Designing a minibinder against a Pirellulaceae protein

The target is a carboxypeptidase regulatory-like domain-containing protein from Pirellulaceae, possibly a single domain of it.

Target sequence: MNQTALRMSPSLFAVGCFALFTWIAGCNSNSAMSLVTGKVTMDGKPYANAQVRFVPETGRPSIGLTNEEGVYRLVYIRDTLGAAPGSYKVDITTVHQSTSDADGGKEPPEKIPPKYNTRTELTKTVEPGENVIDFELQSK

Starting binder sequence: SEEIEKKVDEIIDEMGDDNFDDLLVMIENFKFQKPSAGTAIRILKNQVKNPFGPVKYSEKEKKEIRKRAKKELKEFLKENQ

The two are predicted to dock like this:
Amino acid sequence: MNQTALRMSPSLFAVGCFALFTWIAGCNSNSAMSLVTGKVTMDGKPYANAQVRFVPETGRPSIGLTNEEGVYRLVYIRDTLGAAPGSYKVDITTVHQSTSDADGGKEPPEKIPPKYNTRTELTKTVEPGENVIDFELQSK
Amino acid sequence: SEEIEKKVDEIIDEMGDDNFDDLLVMIENFKFQKPSAGTAIRILKNQVKNPFGPVKYSEKEKKEIRKRAKKELKEFLKENQ
């Protein structure tokens, strides 16, 4: 019983508690930005030139623009990618170019249904680490 | 290039003091989306009408961010003409 009660009890208790506590605290870092990428489709086809906006309850949104393959990557601020872990409302709108003339100034009608933007019901959770979050939109 | 400088100045002047980070966000997205310079300018002119949401900065920070945003926009547009 040479190392049993004294060494096992202190070492096992202290190491187990610290290791478990440290792992939980490290996994739940809300200050770190998590990478978010994904694909947007409309009726099963890649949807290019869409703005994907992740809106937190408070603070600045994260923004992605879909490429020709319908793939986006969120940008938070400057060149900082991603979004903080948490819950987000998401809106998805078609990227409208300003008419260079501005004289008639109206934006064209949004092709994406309102349930994905002005009246969005999209809610997503960003987890710590890397996230792939896809949006399968339907035009009807 | 003189037309690009004029368009850059127009975009910078239309931004609010607290919104130059929006421009940097858009430039970072353009590195992924890869629009032409003309398309990027037209997207940005629409974006300035719809800010993402201001972040409060000190006056020193505002000046530095404005300078960075202007520089990076010029560089992007020249490289993607």
């Amino acid at each position: 019983m040479n190392q049993t009660a004294l060494r096992m009890s202190p070492s096992l208790f202290a190491v187990g508690c610290f290791a478990l506590f440290t792992w939980i605290a490290g996994c739940n870092s809300n200050s770190a930005m998590s990478l978010v990428t994904g694909k947007v489709t409309m009726d099963g086809k890649p949807y290019a030139n869409a703005q994907v906006r992740f809106v937190p309850e408070t603070g600045r949104p994260s923004i992605g623009l879909t490429n020709e393959e319908g793939v986006y990557r969120l940008v938070y601020i400057r060149d900082t990618l991603g979004a903080a872990p948490g819950s987000y409302k998401v809106d998805i709108t078609t990227v409208h170019q300003s008419t260079s003339d501005a004289d008639g100034g109206k934006e064209p009608p949004e092709k994406i249904p309102p349930k994905y933007n002005t009246r969005t019901e999209l809610t997503k959770t960003v987890e710590p680490g890397e996230n792939v979050i896809d949006f399968e939109l339907q035009s009807k | 290039s003189e037309e690009i400088e004029k368009k850059v100045d127009e975009i910078i002047d239309e931004m609010g003091d607290d919104n130059f980070d929006d421009l940097l966000v858009m430039i970072e997205n353009f590195k992924f989306q890869k629009p032409s310079a003309g398309t990027a300018i037209r997207i940005l002119k629409n974006q300035v009408k719809n800010p993402f949401g201001p972040v409060k900065y000190s006056e020193k920070e505002k000046k530095e961010i404005r300078k960075r945003a202007k520089k990076e926009l010029k560089e992007f547009l020249k490289e993607n003409q």

Every structure and binding effect here is a computational prediction, with no experimental measurement behind it.

Might the binder mutation Val55→Ala be expected to weaken binding? Yes, poorer binding is predicted. This loop valine only grazes target Arg60 and Ile77, and alanine keeps no steady contact. Nearby, binder Gly53 loses its backbone hydrogen bond to target Arg60, so the larger side chain may help position the loop. The starting binder remains the template, the best design so far and the basis for the next.

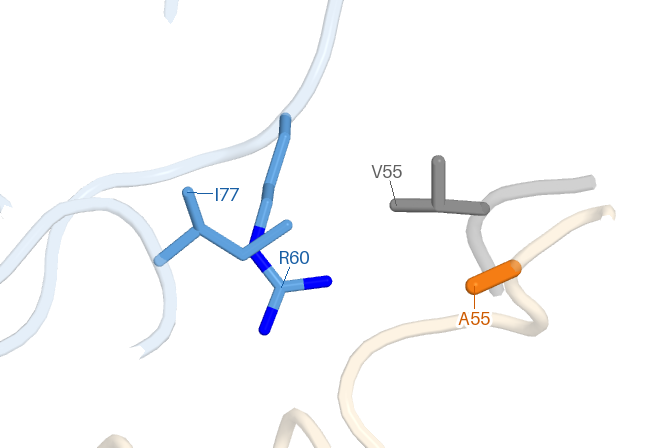
Val55→Ala beside target Arg60 and Ile77, with the old side chain gray, the new one orange and target residues blue. The close-ups each come from a single predicted structure, whose polar contacts are dashed; only those that persist from model to model count as bonds in the text.

True or false: compared with the template, Gln33→Ala changes binding very little. True, as modelled. In the binder's second helix, glutamine hydrogen-bonds to target Asn49 and rests against Leu65. Alanine gives up the bond but touches target Leu65 and Asn67, which suggests that the polar group is dispensable. The template is unchanged.

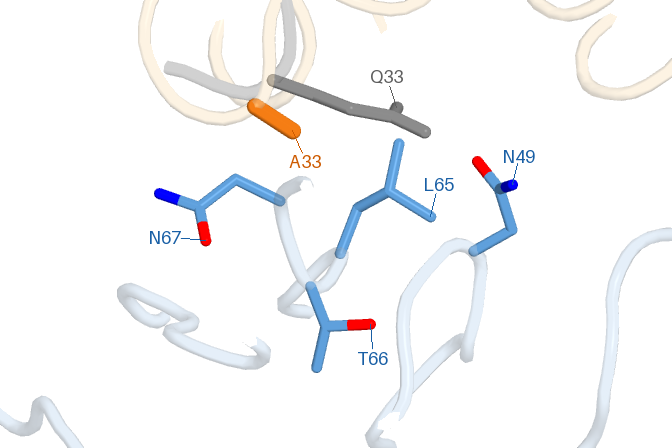
Gln33→Ala with target Asn49, Leu65, Thr66 and Asn67.

What is your best estimate: does Pro35→Ile strengthen, weaken or preserve binding? It weakens it, by this estimate, and is set aside. Neither side chain steadily touches the target from this loop. Binder Gln33 switches its hydrogen bond from target Asn49 to the Leu65 backbone, and binder Gly53 loses its bond to target Arg60, so the cost may be indirect.

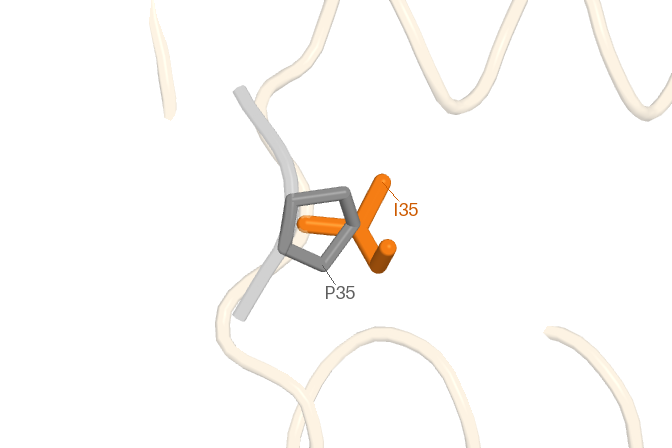
Pro35→Ile, with no target residue near enough to draw.

Might Leu23→Ile/Gln33→Ala/Lys71→Arg be expected to bind more poorly? No, it should bind better, and it becomes the template. Binder positions 23 and 71 have no steady target contact before or after, while Ala33 again trades the bond to target Asn49 for contact with Asn67. Binder Pro35 and Ile43 now reach target Leu65. Since Gln33→Ala alone made little difference, the other mutations probably contribute, but neither can be singled out.

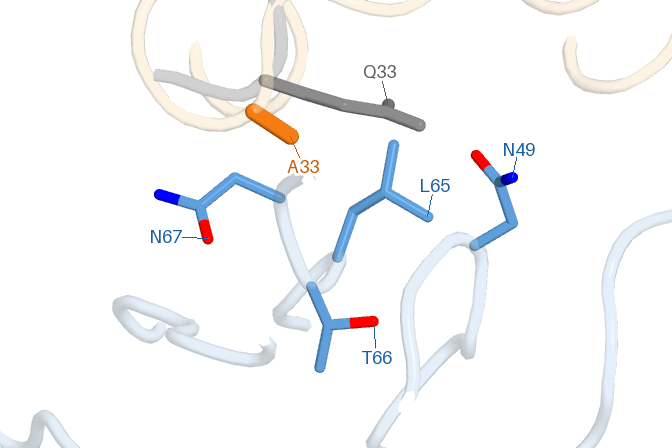
Gln33→Ala in the triple mutant, with target Asn49, Leu65, Thr66 and Asn67.

True or false: Gly38→Asn has little effect on binding. True, according to the prediction, so the template stays. Glycine in the binder's third helix makes no steady contact, and asparagine merely brushes target Ser98, apparently too lightly to matter.

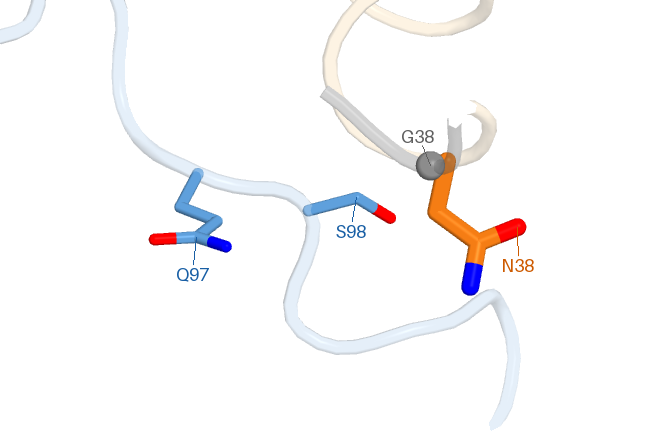
Gly38→Asn near target Gln97 and Ser98.

Would you estimate that Pro35→Ile strengthens, weakens or preserves binding in the current template? It is predicted to strengthen it, and is carried forward. This time the proline already touches target Leu65, and isoleucine keeps that contact. Binder Val25 gains contact with target Ile63, and binder Thr39 a hydrogen bond to target Gln97, though some packing is lost elsewhere. A branched hydrophobic side chain plausibly pays only once the loop lies against the target's leucine, which would explain the earlier, opposite result.

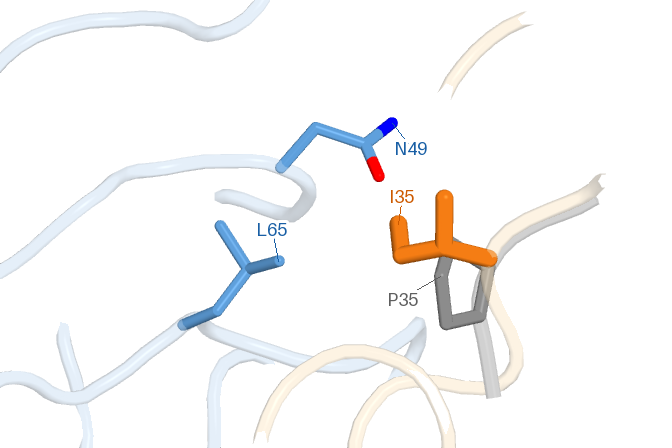
Pro35→Ile with target Asn49 and Leu65.

Should we expect Met26→Gln to bind more poorly? No, binding should be similar, and the template is retained. Methionine in the second helix skims target Gln51 and Ile63, whereas glutamine hydrogen-bonds to Gln51. That gain may be offset as binder Asn29 loses its bond to the target Leu65 backbone and binder Val25 leaves target Ile63.

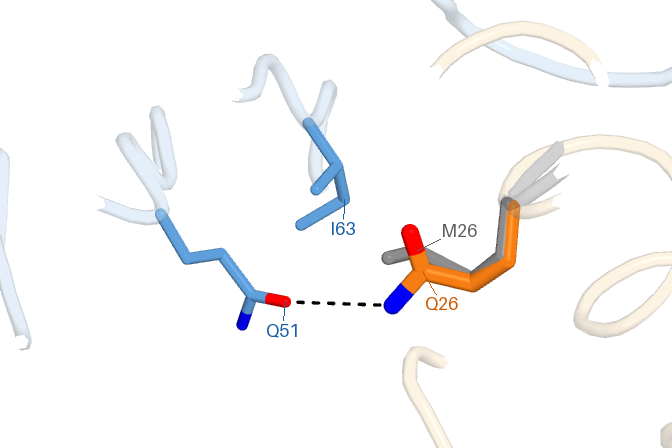
Met26→Gln with target Gln51 and Ile63.

True or false: Asp21→Met/Asp22→Leu/Asn29→Glu barely changes binding. False, predicted binding deteriorates sharply, and the design is dropped. In the template, these second-helix aspartates form salt bridges with target Arg78 and Arg60 respectively, while binder Asn29 hydrogen-bonds to the backbone of target Ile63 and Leu65. Hydrophobic replacements cannot pair with arginine's charge, and glutamate lacks asparagine's hydrogen-bond donor. The mutant cannot be placed reliably on the target, so each mutation's share is unknown.

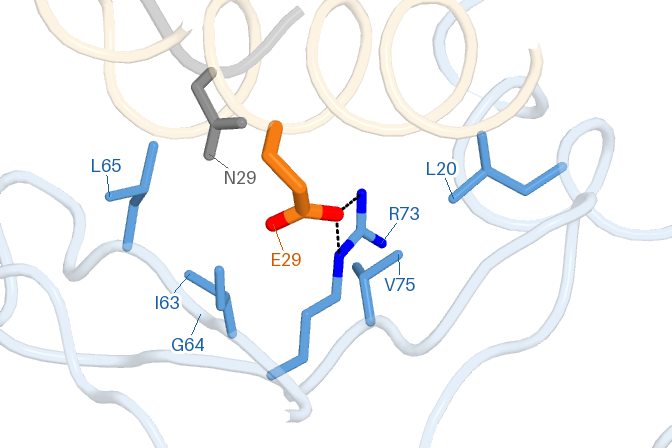
Asn29→Glu with nearby target residues, including Ile63, Gly64 and Leu65.

By your best estimate, does Ala33→Gln/Glu59→Lys/Ile65→Leu strengthen, weaken or preserve binding? It weakens it greatly, by this estimate, and is not kept. Gln33 adds hydrogen bonds to the backbone of target Leu65 and Thr66. In the binder's fourth helix, position 59 stays clear of the target and position 65 still touches target Arg78. However, binder Ile35 leaves target Leu65 and binder Thr39 leaves target Gln97, losses that may outweigh the new bonds.

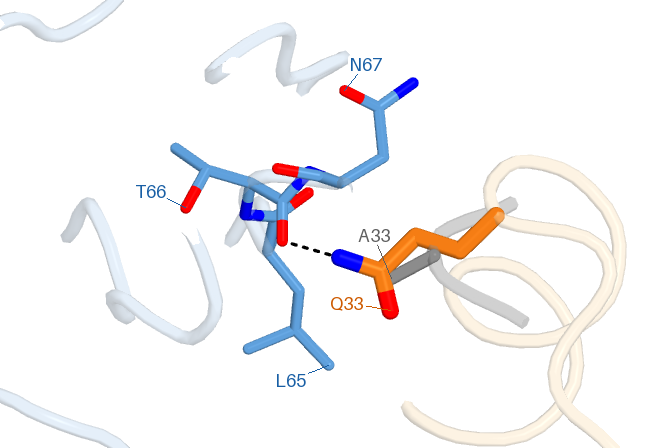
Ala33→Gln with target Leu65, Thr66 and Asn67.

Might Phe32→Ser be expected to bind more poorly? Yes, much poorer binding is expected, so phenylalanine stays. Its ring extends from the second helix across target Val71, Tyr72 and Arg73, while serine only just reaches target Asn67. This single mutation suggests that the strand needs a broad nonpolar side chain covering it.

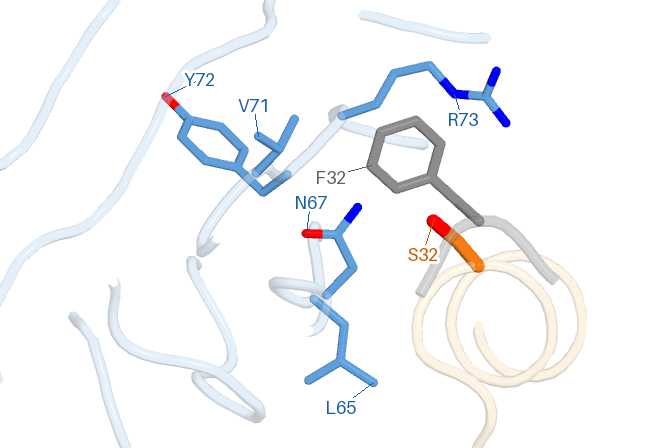
Phe32→Ser with target Leu65, Asn67, Val71, Tyr72 and Arg73.

True or false: Glu28→Asn leaves binding much as it is. True, in the computed comparison, and the template does not change. The second-helix glutamate forms a salt bridge with target Arg73 and lies against Val75. Asparagine keeps the packing and hydrogen-bonds to the arginine, so a neutral polar partner seems sufficient.

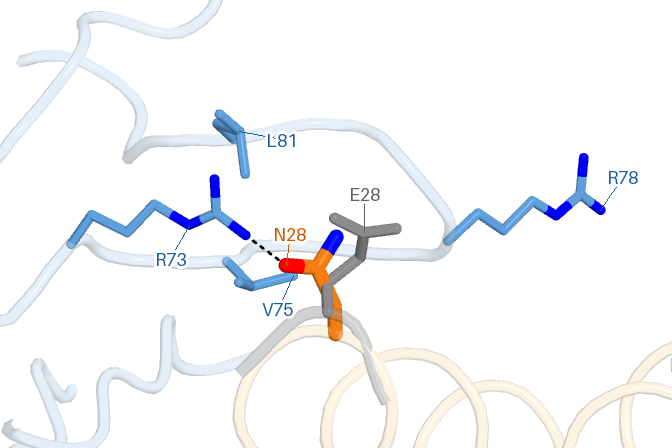
Glu28→Asn with target Arg73, Val75, Arg78 and Leu81.

What would you estimate for Leu24→Phe: stronger, weaker or preserved binding? Stronger, by this estimate, making it the new template. Both side chains lean from the second helix onto target Arg78, but a flat aromatic ring may suit arginine's long chain and planar charged tip better. Binder Asp21 also gains a hydrogen bond to that arginine's backbone, and binder Val55 settles against target Arg60.

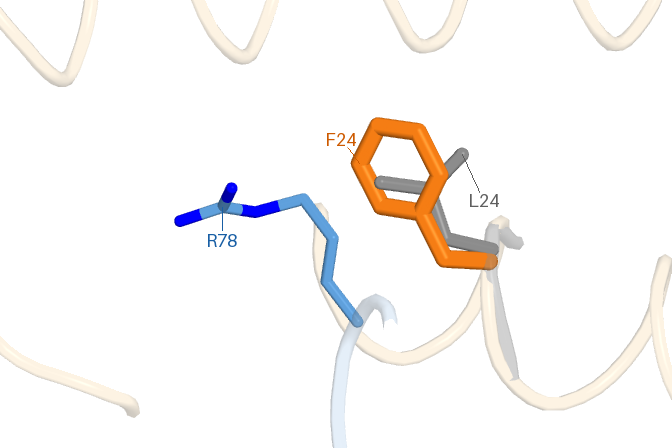
Leu24→Phe beside target Arg78.

Is Phe52→Glu expected to bind more poorly? Yes, it should bind far more poorly, and it is discarded. This loop phenylalanine covers target Pro61 and Ile63, a nonpolar patch ill suited to a carboxylate, and glutamate makes no steady contact. Binder Val25 also loses target Ile63, and binder Gly53 its bond to target Arg60, suggesting that the ring supports the surrounding interface.

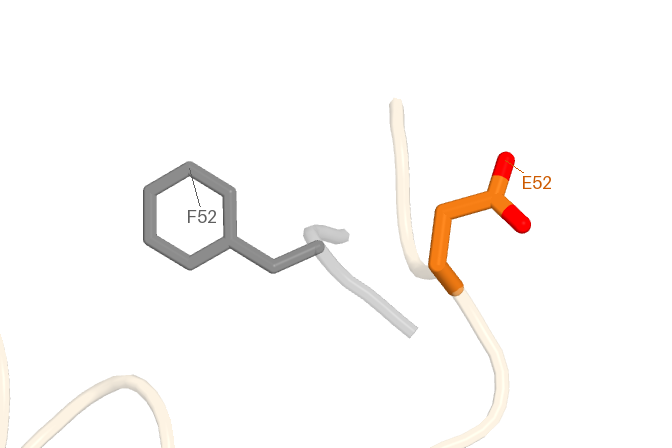
Phe52→Glu, with the old binder laid onto the new pose and no target residue near enough to draw.

True or false: Ile35→His makes little difference to binding. False, modelled binding deteriorates, and isoleucine is retained. Histidine hydrogen-bonds to target Asn49 but gives up the packing on Leu65, as does binder Ala33. In this template, nonpolar contact with the leucine appears worth more than the added bond.

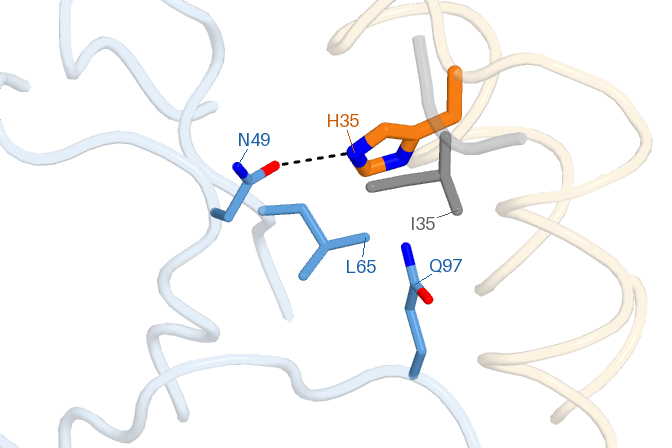
Ile35→His with target Asn49, Leu65 and Gln97.

Do you estimate that Asp21→Phe/Phe30→His/Phe32→Ile strengthens, weakens or preserves binding? The prediction is a severe weakening, so the template stands. The mutations remove the aspartate beside target Arg78, put a more polar ring where Phe30 meets target Leu65, and shrink the side chain covering target Val71 through Arg73. Any of these could matter, and no dependable model of the complex emerges to separate them.

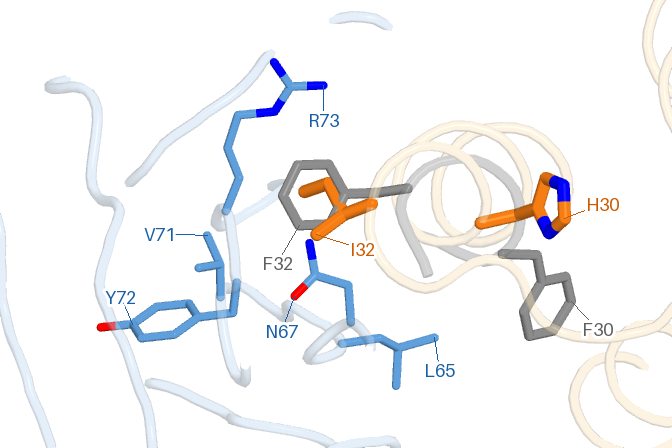
Phe30→His/Phe32→Ile with target Leu65, Asn67, Val71, Tyr72 and Arg73.

Might Asp21→Glu/Asn29→Tyr/Val55→Glu be expected to bind more poorly? Yes, far poorer binding is predicted, and none of the mutations is kept. Position 21 stays acidic but lengthens, and a charge replaces the valine resting on target Arg60. Bulky tyrosine is unlikely to reproduce Asn29's close bonding to the backbone of target Ile63 and Leu65. These reasons are tentative, because the binder's placement is uncertain.

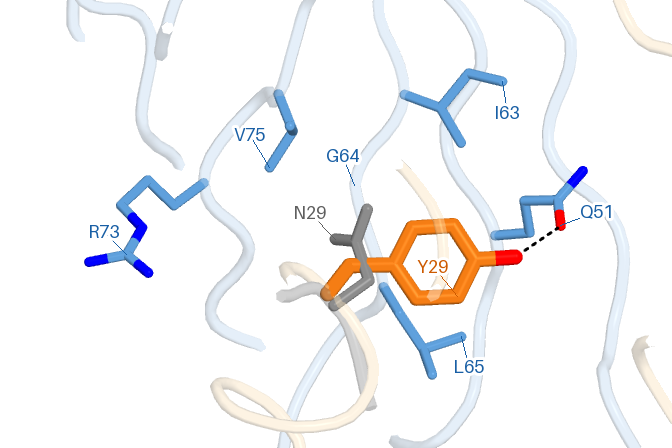
Asn29→Tyr with nearby target residues, including Ile63, Gly64 and Leu65.

True or false: Asp21→Ser/Asp22→Asn/Thr39→Ser hardly alters binding. False, computed binding falls steeply, and the template stays. Ser21 lets go of target Ile77 and Arg78, and Asn22 loses the salt bridge to target Arg60. In the third helix, Ser39 still touches target Gln97, bonding to it instead of the Ser98 backbone. Removing both acids near the target's arginines is a plausible cause, though it is not tested separately.

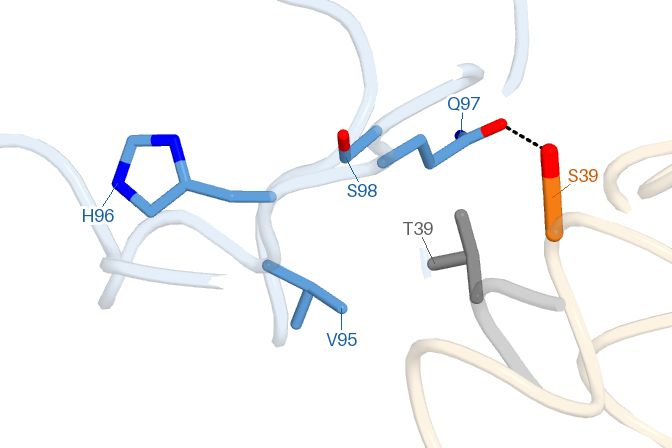
Thr39→Ser with target Val95, His96, Gln97 and Ser98.

What is your best estimate for Gly53→Tyr: is binding strengthened, weakened or preserved? Weakened, by this estimate, so glycine remains. Tyrosine keeps the loop's backbone bond to target Arg60 and adds packing on Gly59, Arg60 and Pro61. Yet binder Asp22 loses its salt bridge to target Arg60, and binder Asp21 its bond to the target Arg78 backbone. The added bulk may disturb these pairings.

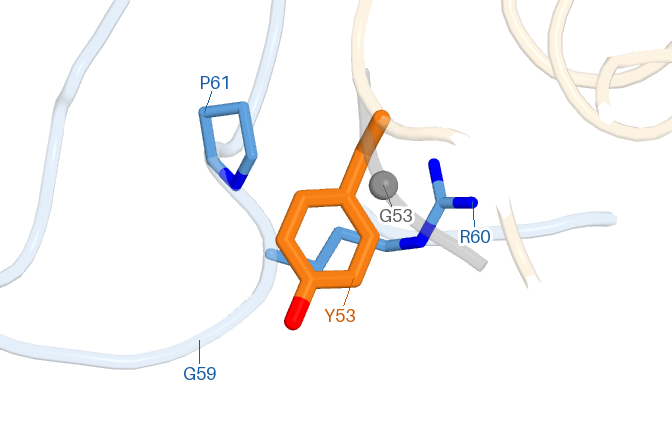
Gly53→Tyr with target Gly59, Arg60 and Pro61.

Might Asp9→Asn/Ala33→Gln/Ile65→Leu be expected to bind more poorly? Yes, it should bind much more poorly, and it is not adopted. Position 9, in the first helix, has no steady target contact either way, and the binder's new Leu65 scarcely reaches target Arg78. Gln33 bonds to target Asn67 and the backbone of Leu65 and Val71, but binder Phe32 loses target Asn67, Val71 and Tyr72. Glutamine may displace the ring here, although its earlier exchange for alanine was neutral and both designs restoring it also carry Ile65→Leu.

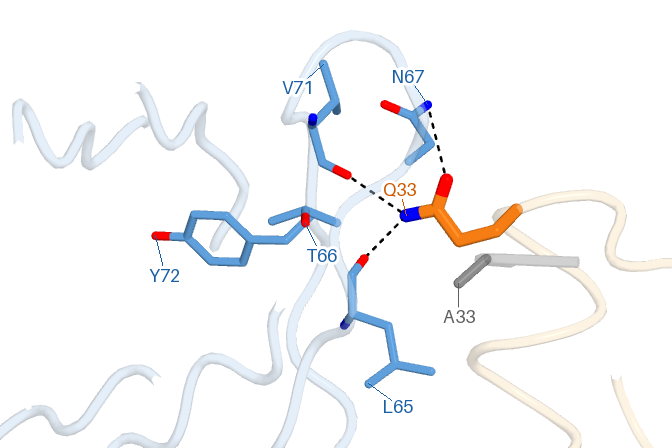
Ala33→Gln with target Leu65, Thr66, Asn67, Val71 and Tyr72.

The best design overall carries Leu23→Ile/Leu24→Phe/Gln33→Ala/Pro35→Ile/Lys71→Arg. It is predicted to bind far better than the starting binder, and its interface is modelled with confidence.

Final binder sequence: SEEIEKKVDEIIDEMGDDNFDDIFVMIENFKFAKISAGTAIRILKNQVKNPFGPVKYSEKEKKEIRKRAKRELKEFLKENQ

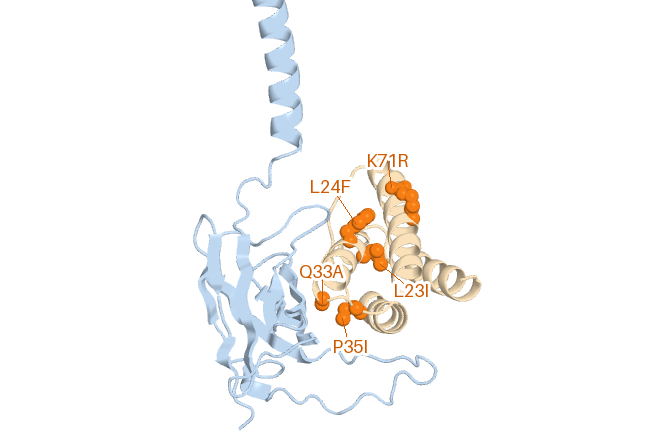
The final complex, with the target pale blue, the binder pale orange and side chains that differ from the start as orange spheres.

The predictions favor a binder whose second helix and nearby loops cover the target's strands with nonpolar side chains. The clearest support is for binder Phe32 over target Val71 through Arg73, Phe52 on target Pro61 and Ile63, and Phe24 against target Arg78. Binder Ile35 is favored once its loop reaches target Leu65, where binder Phe30 and Ala33 also sit.

The predictions also favor keeping binder Asp21 and Asp22 by the target's arginines, and Asn29 bonded to the target's strand backbone, though these were changed only in combinations. Binder position 28 accepts glutamate or asparagine opposite target Arg73, while positions 26 and 38 tolerate the amides tried.

They disfavor polar replacements for Phe32, Phe52 or Ile35, bulk at Gly53 and trimming of Val55. Above all, they give no reason to pursue an extra hydrogen bond at the expense of established packing.